The target is Fimbria A protein, a subunit of the hair-like fimbriae of Enterobacterales.

Target sequence: MKLSHVSLAALMAAATLSFGANAAAYEGNSGKVTFHGQVVDSPCNLAPGQDGMDVKVDFGQLSQSQLNNNQTTAQTFELKLQNCGLADGAGGKKTAEITFNSADQISGKNLLKTNGLATGLAIGITDITFGTPAAIAGLVDGDNTLVYTAVAQKADVATDVTPGDFSASTNFLISYK

Its site combines a strand near the C-terminus, neighbouring strands and a long loop. The starting binder, with 66 residues, sets a helix and a small sheet against this surface.

Starting binder: SMMVRIPVDLRDYSDWTDKEILELLERIAEVAKKELERQGFRVLSQGFIKEDDRGWIFLHIERVNQ

This is the structural model for those sequences.
């Protein structure tokens, strides 16, 4: 396994300066129609905003008594891929896997820690092992919607949940083959 | 709001797992996010894509009001 030696300055310069090249407004001067877009080299794009990569899973209000009775609450969420081109150049179709991961897991439990005032609960994703790739079925050219189920539950069966607001987060990687 | 895309060369990491690649891209994204914040932006979300020896970091950002 090779150690990373990625140059910090080169990546920072590429990332931080890209604004100026392509950040033009959709509108030019009055009476002007401006066509704006970007040709990209990724196999799909991650959509920004509401249903793309800015997913916020709102569990609403959870019952402390139900959680402390070892019941769970589930909420679906979506990730959206745009403009997928899945041809592999050899007459086949690319496949993909998703890996969810977080440094803020509860050790040995495959659950995300929560932040906020509530204590004793944790968040999992149905059929996901954090750090382990999961296959993405049914990808098509164009736009795709991936659906996952988040589950709120007690972090430890021996420890009661206390009330308050909570949040948790995870990153994901989509890997194309 | 705006989308920033950061291409990443992964040629030296061909034997890394997807978990290790995700962790690498997260570290690079943290550096980029700190510089964007210094320039007056807030990062709303991030996402990551990999294909072969190529990676992409997607950052959704907005300018912070004064």
């Amino acid at each position: 396994m090779k150690l990373s030696h990625v140059s910090l300055a080169a990546l920072m310069a590429a990332a931080t300066l890209s604004f100026g090249a392509n950040a033009a407004a959709y509108e030019g001067n009055s009476g002007k129609v401006t066509f704006h877009g970007q040709v990209v080299d990724s196999p799909c794009n991650l959509a920004p905003g509401q249903d793309g990569m800015d997913v916020k899973v709102d569990f609403g209000q959870l019952s402390q008594s139900q959680l402390n009775n070892n019941q769970t609450t589930a909420q679906t969420f979506e990730l959206k891929l745009q403009n997928c081109g899945l041809a592999d150049g050899a007459g086949g179709k690319k496949t993909a896997e998703i890996t969810f991961n977080s440094a803020d897991q509860i050790s040995g439990k495959n659950l995300l820690k929560t932040n906020g005032l509530a204590t004793g609960l944790a968040i999992g994703i149905t059929d996901i092992t954090f750090g382990t790739p999961a296959a993405i079925a049914g990808l098509v050219d164009g736009d795709n919607t991936l659906v996952y189920t988040a589950v709120a539950q007690k972090a430890d069966v021996a420890t009661d949940v206390t009330p308050g607001d909570f949040s948790a987060s995870t990153n994901f990687l989509i890997s194309y083959k | 709001s705006m989308m920033v895309r950061i291409p990443v060369d992964l040629r030296d990491y061909s034997d890394w797992t997807d978990k290790e690649i995700l962790e690498l891209l997260e570290r690079i994204a943290e550096v980029a996010k700190k510089e964007l914040e210094r320039q007056g932006f807030r990062v709303l979300s991030q996402g990551f894509i990999k294909e072969d020896d190529r990676g992409w970091i997607f950052l959704h950002i907005e300018r912070v009001n004064q």

All structures and outcomes here come from computational prediction, and real binding may differ. Edits always name binder residues.

Problem: In the binder's first strand, R5 rests against target V40. What does R5K do?

Solution: Predicted binding is stronger, and this design becomes the running best. The binder shifts, and K5 hydrogen-bonds to target S42 and N45. Lysine keeps the positive charge, and its compact tip probably fits this polar loop better.

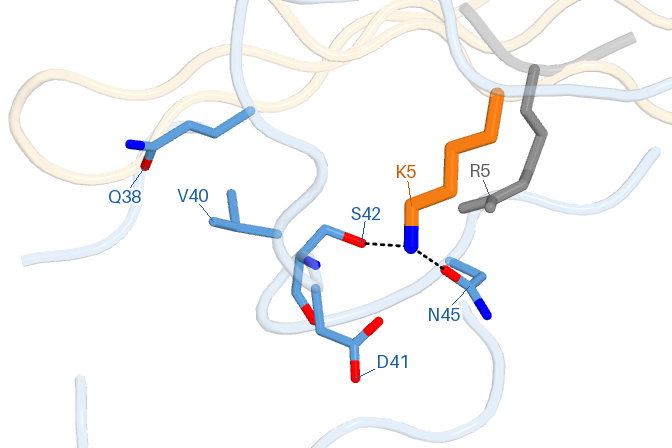
R5K beside target V40, S42 and N45, with the old side chain gray, the new one orange and target residues blue. These views use one predicted model apiece and draw its polar contacts as dashes; the text counts only contacts that most of the models share.

Problem: Binder P7, helix residue I28 and loop residue D52 only graze the target, while K50, in the second strand, lies against target L173 and pairs its backbone with I174 and Y176. How does P7L/I28T/K50D/D52E fare?

Solution: It is a poorer predicted binder, so the edits are dropped. L7 reaches target V40, and D50 keeps the pairing and hydrogen-bonds to S175. Binder D18 loses its own bond to S175, so the two aspartates may compete.

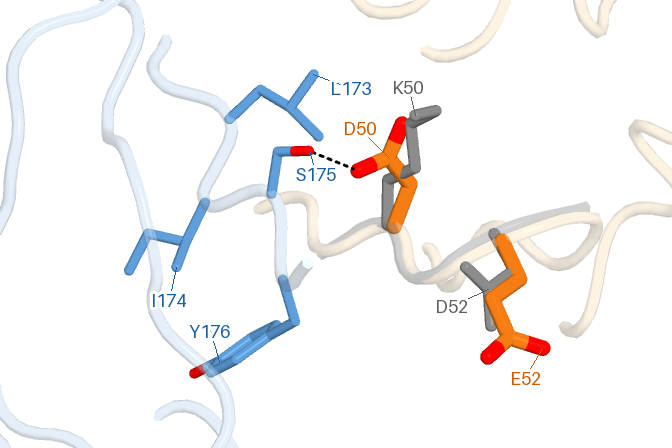
K50D and D52E beside target L173 to Y176.

Problem: On the helix, K19 touches target G131. In the second strand, Q46 hydrogen-bonds to target N171, and E51 forms a salt bridge with target K94. What follows from K19N/Q46H/E51Q?

Solution: Predicted binding is much weaker, and the running best stands. N19 gains a hydrogen bond to target N101, but H46 loses N171 and neutral Q51 cannot keep the salt bridge. Either loss could contribute.

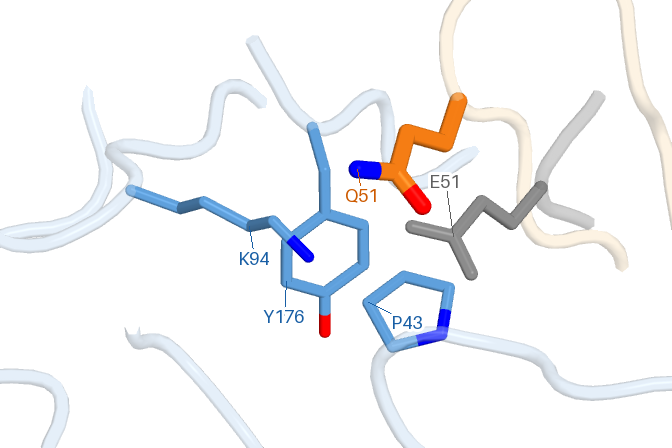
E51Q beside target P43, K94 and Y176.

Problem: In the second strand, F41 has no steady contact, G47 brushes target L46 and M53, and I49 packs against C44, L46 and Y176. Third-strand H60 meets target P48. What about F41Y/G47A/I49Q/H60D?

Solution: This is a better predicted binder, and all four edits carry forward. A47 puts a methyl group against target M53 and F172. Q49 hydrogen-bonds to target Y176 and the C44 backbone, D60 bonds to the G49 backbone, and Y41 stays clear. Filling a gap and satisfying loop backbone groups plausibly help, though no edit can be credited alone.

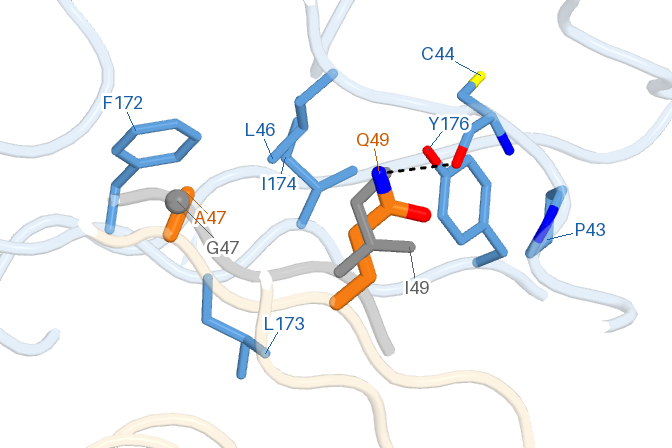
I49Q and G47A among target C44, L46, F172 and Y176.

Problem: W16, in a binder loop, has no lasting target contact. Does W16Y matter?

Solution: Predicted binding is about the same, and W16 stays. The tyrosine finds no steady partner either, which probably explains the indifference.

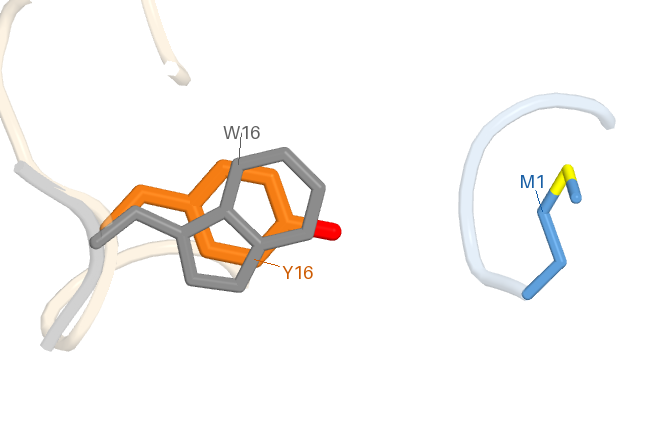
W16Y near target M1.

Problem: First-strand I6 only skims target A14. What happens with I6N?

Solution: There is little change in predicted binding, so the edit is left behind. N6 touches target L17, and other binder residues reach K2 and L3. Contacts with this N-terminal stretch seem to add little.

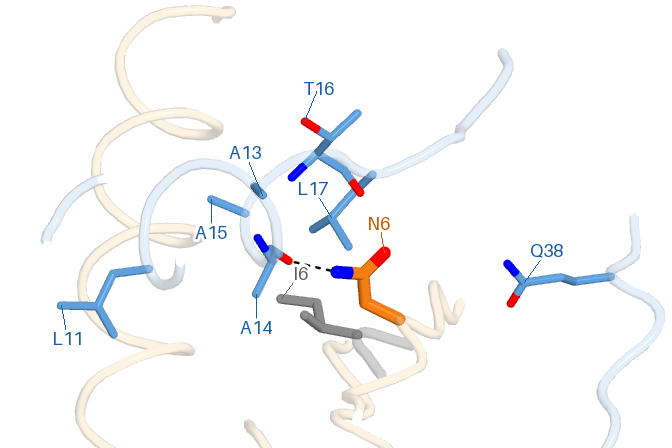
I6N near target A14 and L17.

Problem: I61, in the third strand, makes no consistent contact. What does shortening it with I61V do?

Solution: Predicted binding holds level, and I61 is retained. Valine also stays off the target, so the missing carbon apparently costs nothing at the interface.

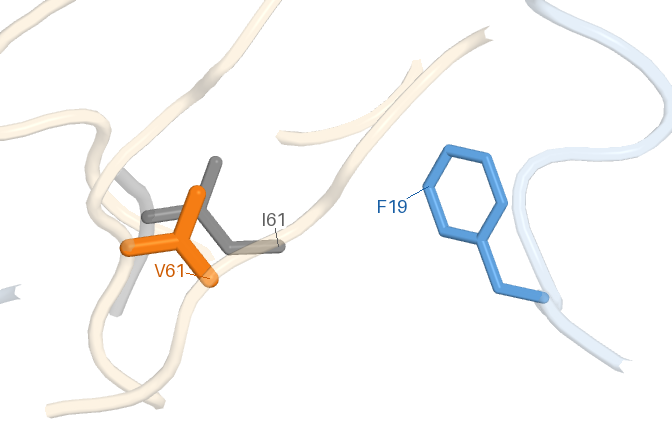
I61V near target F19.

Problem: Helix residue L24 and strand residue I61 lack steady contacts, and K50 now binds only through its backbone. How does the aromatic set L24Y/K50Y/I61F do?

Solution: Weaker predicted binding rules it out. Y24 reaches target V6, F61 reaches F19, and Y50 covers L173 and S175. However, the binder shifts, parting its M3 from target P48 and its A47 from target M53. The added bulk may disturb a better fit.

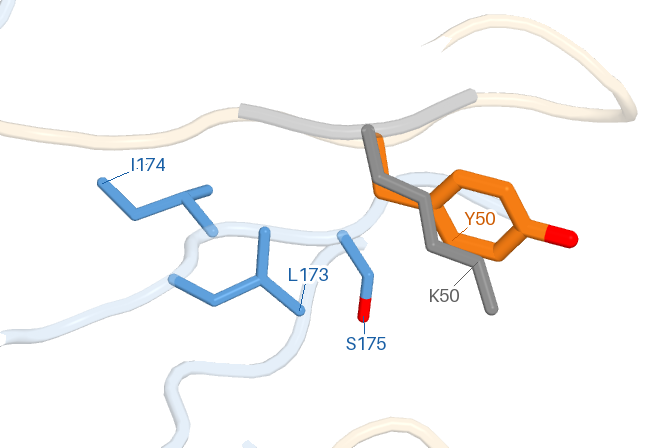
K50Y beside target L173, I174 and S175.

Problem: Helix residue L22 nestles among target T99, N101, N171, F172 and L173. Third-strand F58 lies on target S42, N45 and L46, and loop residue Y13 has no firm contact. What comes of Y13P/L22R/F58W?

Solution: The design is a far poorer predicted binder and is discarded. No reliable pose emerges, so new contacts cannot be read. A charged arginine in the leucine's snug place is a plausible cause, but the larger tryptophan or the backbone-restricting proline could also be responsible.

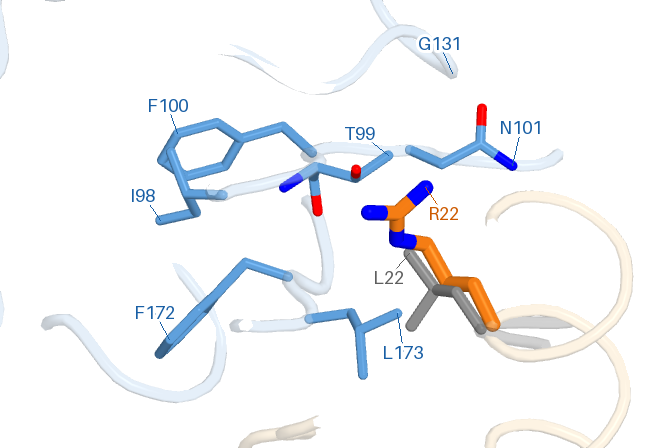
L22R, laid onto the earlier pose, beside target T99, N101, F172 and L173.

Problem: K5 hydrogen-bonds to target S42 and N45, Q49 bonds to C44 and Y176, and helix residue L25 grazes L173. What is the effect of K5L/L25W/Q49I?

Solution: Predicted binding drops sharply, and none of the edits is kept. L5 touches target V40 and I49 touches L46 and Y176, but neither side chain can hydrogen-bond. W25 meets target L173 while binder I21 loses it. Greasy contact here seems a poor trade for polar anchoring.

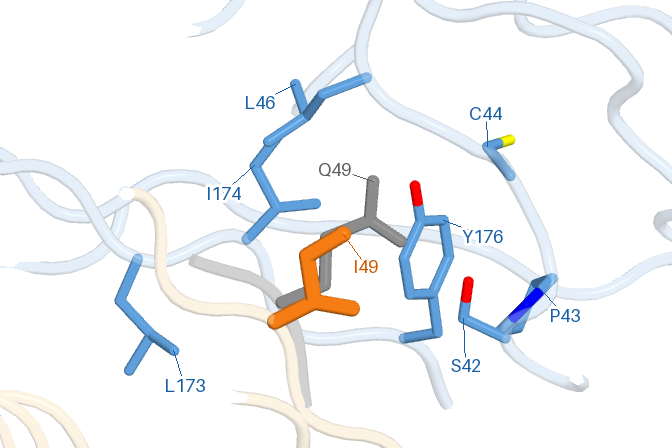
Q49I among target C44, L46 and Y176.

Problem: Binder L24 and Y41 have no steady partners, K50 pairs with the target strand, and E51 bridges to target K94. Where does L24F/Y41F/K50T/E51W lead?

Solution: It leads to much weaker predicted binding, leaving the running best in place. Both phenylalanines stay clear, and T50 preserves the pairing. W51 spreads over target D41 to P43 without the salt bridge, and binder K5 loses its hydrogen bonds. The tryptophan may be crowding that loop.

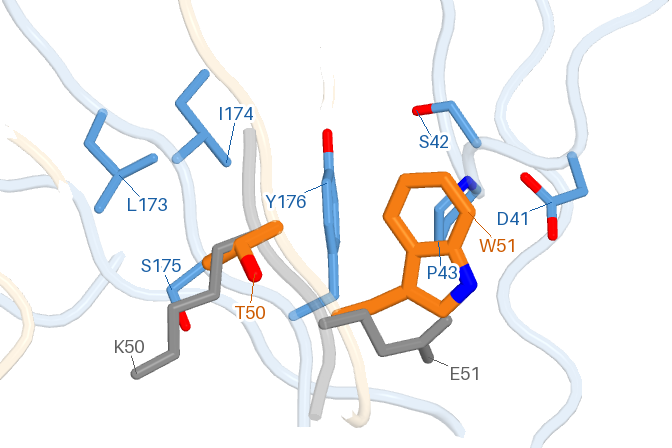
E51W and K50T beside target D41 to P43 and L173 to Y176.

Problem: Along the helix, L22 packs against target N171 to L173, E23 hydrogen-bonds to N101, and E26 bonds to N171. What does L22A/E23K/E26Q do?

Solution: Predicted binding is far weaker, and the edits are set aside. Again the pose is too uncertain to interpret. Both designs that replace L22 end this way, suggesting that its size and hydrophobicity matter, although the glutamates may matter too.

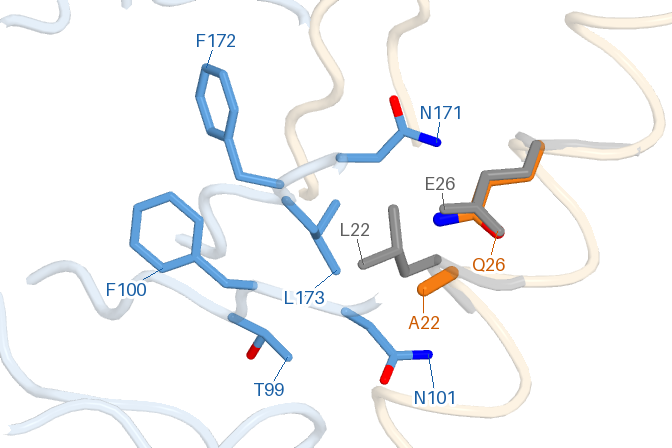
L22A and E26Q, laid onto the earlier pose, beside target N101, N171 and L173.

Problem: Second-strand S45 sits against target M53 and D54, while loop residue R11 and third-strand R54 have no stable contact. How does R11S/S45A/R54N compare?

Solution: A better predicted binder results and becomes the running best. A45 keeps the same neighbours, S11 stays free, and N54 just brushes target V40. Alanine may suit the methionine better, but the contacts do not really explain the gain.

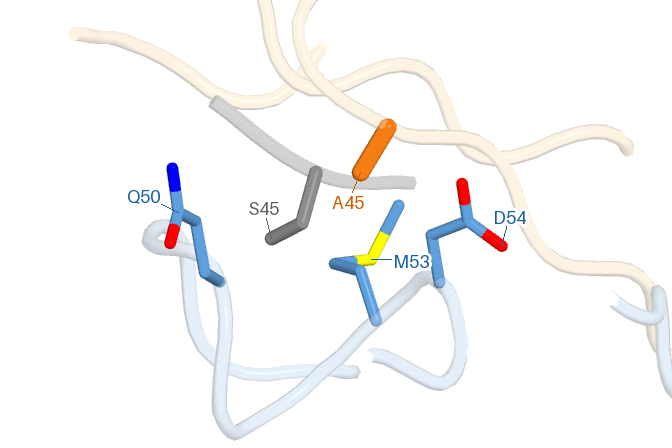
S45A beside target Q50, M53 and D54.

Problem: Helix residue K19 lies against target N101 and G131. What if K19E reverses its charge?

Solution: Predicted binding is weaker, so lysine stays, even though E19 gains hydrogen bonds to target S102. As with the earlier asparagine, new bonds do not guarantee improvement. Lysine's length or charge may be preferable, perhaps because it offsets nearby binder acids D18 and E23.

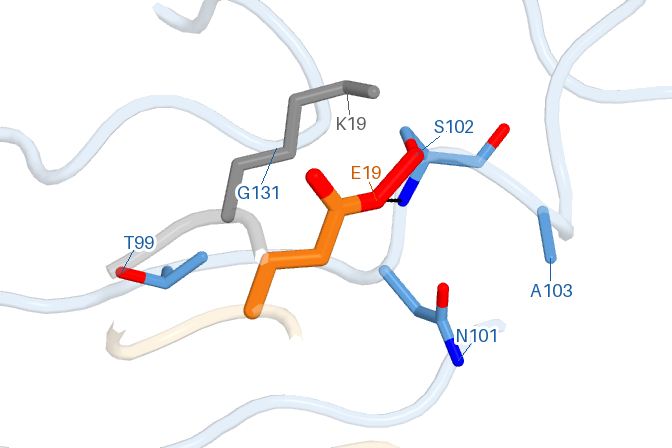
K19E beside target N101, S102 and G131.

Problem: First-strand V8 has no persistent target contact. What does V8T change?

Solution: Predicted binding is essentially unchanged, and V8 remains. Threonine has a similar shape and likewise stays out of the interface.

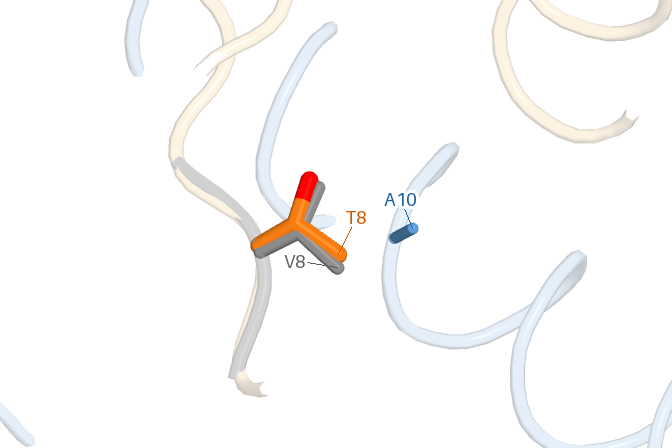
V8T near target A10, with the old binder laid onto the new pose.

The best design overall carries R5K/R11S/F41Y/S45A/G47A/I49Q/R54N/H60D. Its predicted binding is much stronger than the starting binder's, and its interface is modelled with confidence.

Final binder: SMMVKIPVDLSDYSDWTDKEILELLERIAEVAKKELERQGYRVLAQAFQKEDDNGWIFLDIERVNQ

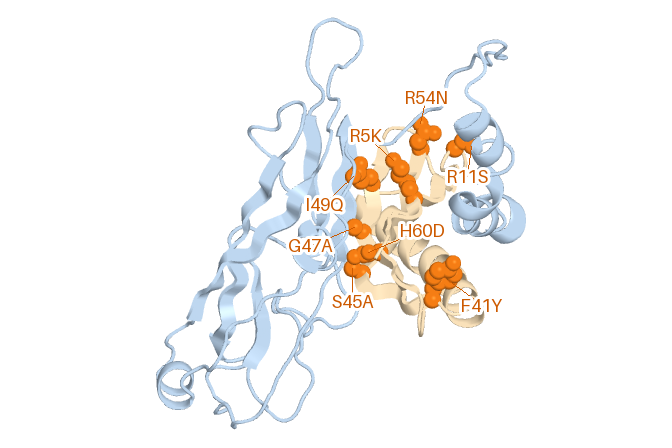
The final complex, with the target pale blue, the binder pale orange and side chains that differ from the start as orange spheres.

For this target, the predictions favor a binder strand whose residues 48 and 50 pair with the backbone of target F172, I174 and Y176. Beside it, the helix supplies hydrophobic I21 and L22 over target L173, acidic E23 and E26 for target N101 and N171, and lysine at 19.

Along the target's long loop, they favor hydrogen-bonding K5, Q49 and D60, small alanines at 45 and 47 against target M53, and aromatic W56 and F58. Binder E51 provides the acid for target K94. Many of these preferences rest on grouped edits or unchanged contacts, so individual contributions remain uncertain.

The predictions argue against replacing L22, removing the charge at 51, reversing it at 19, or trading polar anchors for greasy bulk. Extra contact with the target's N-terminal stretch brings no evident predicted benefit.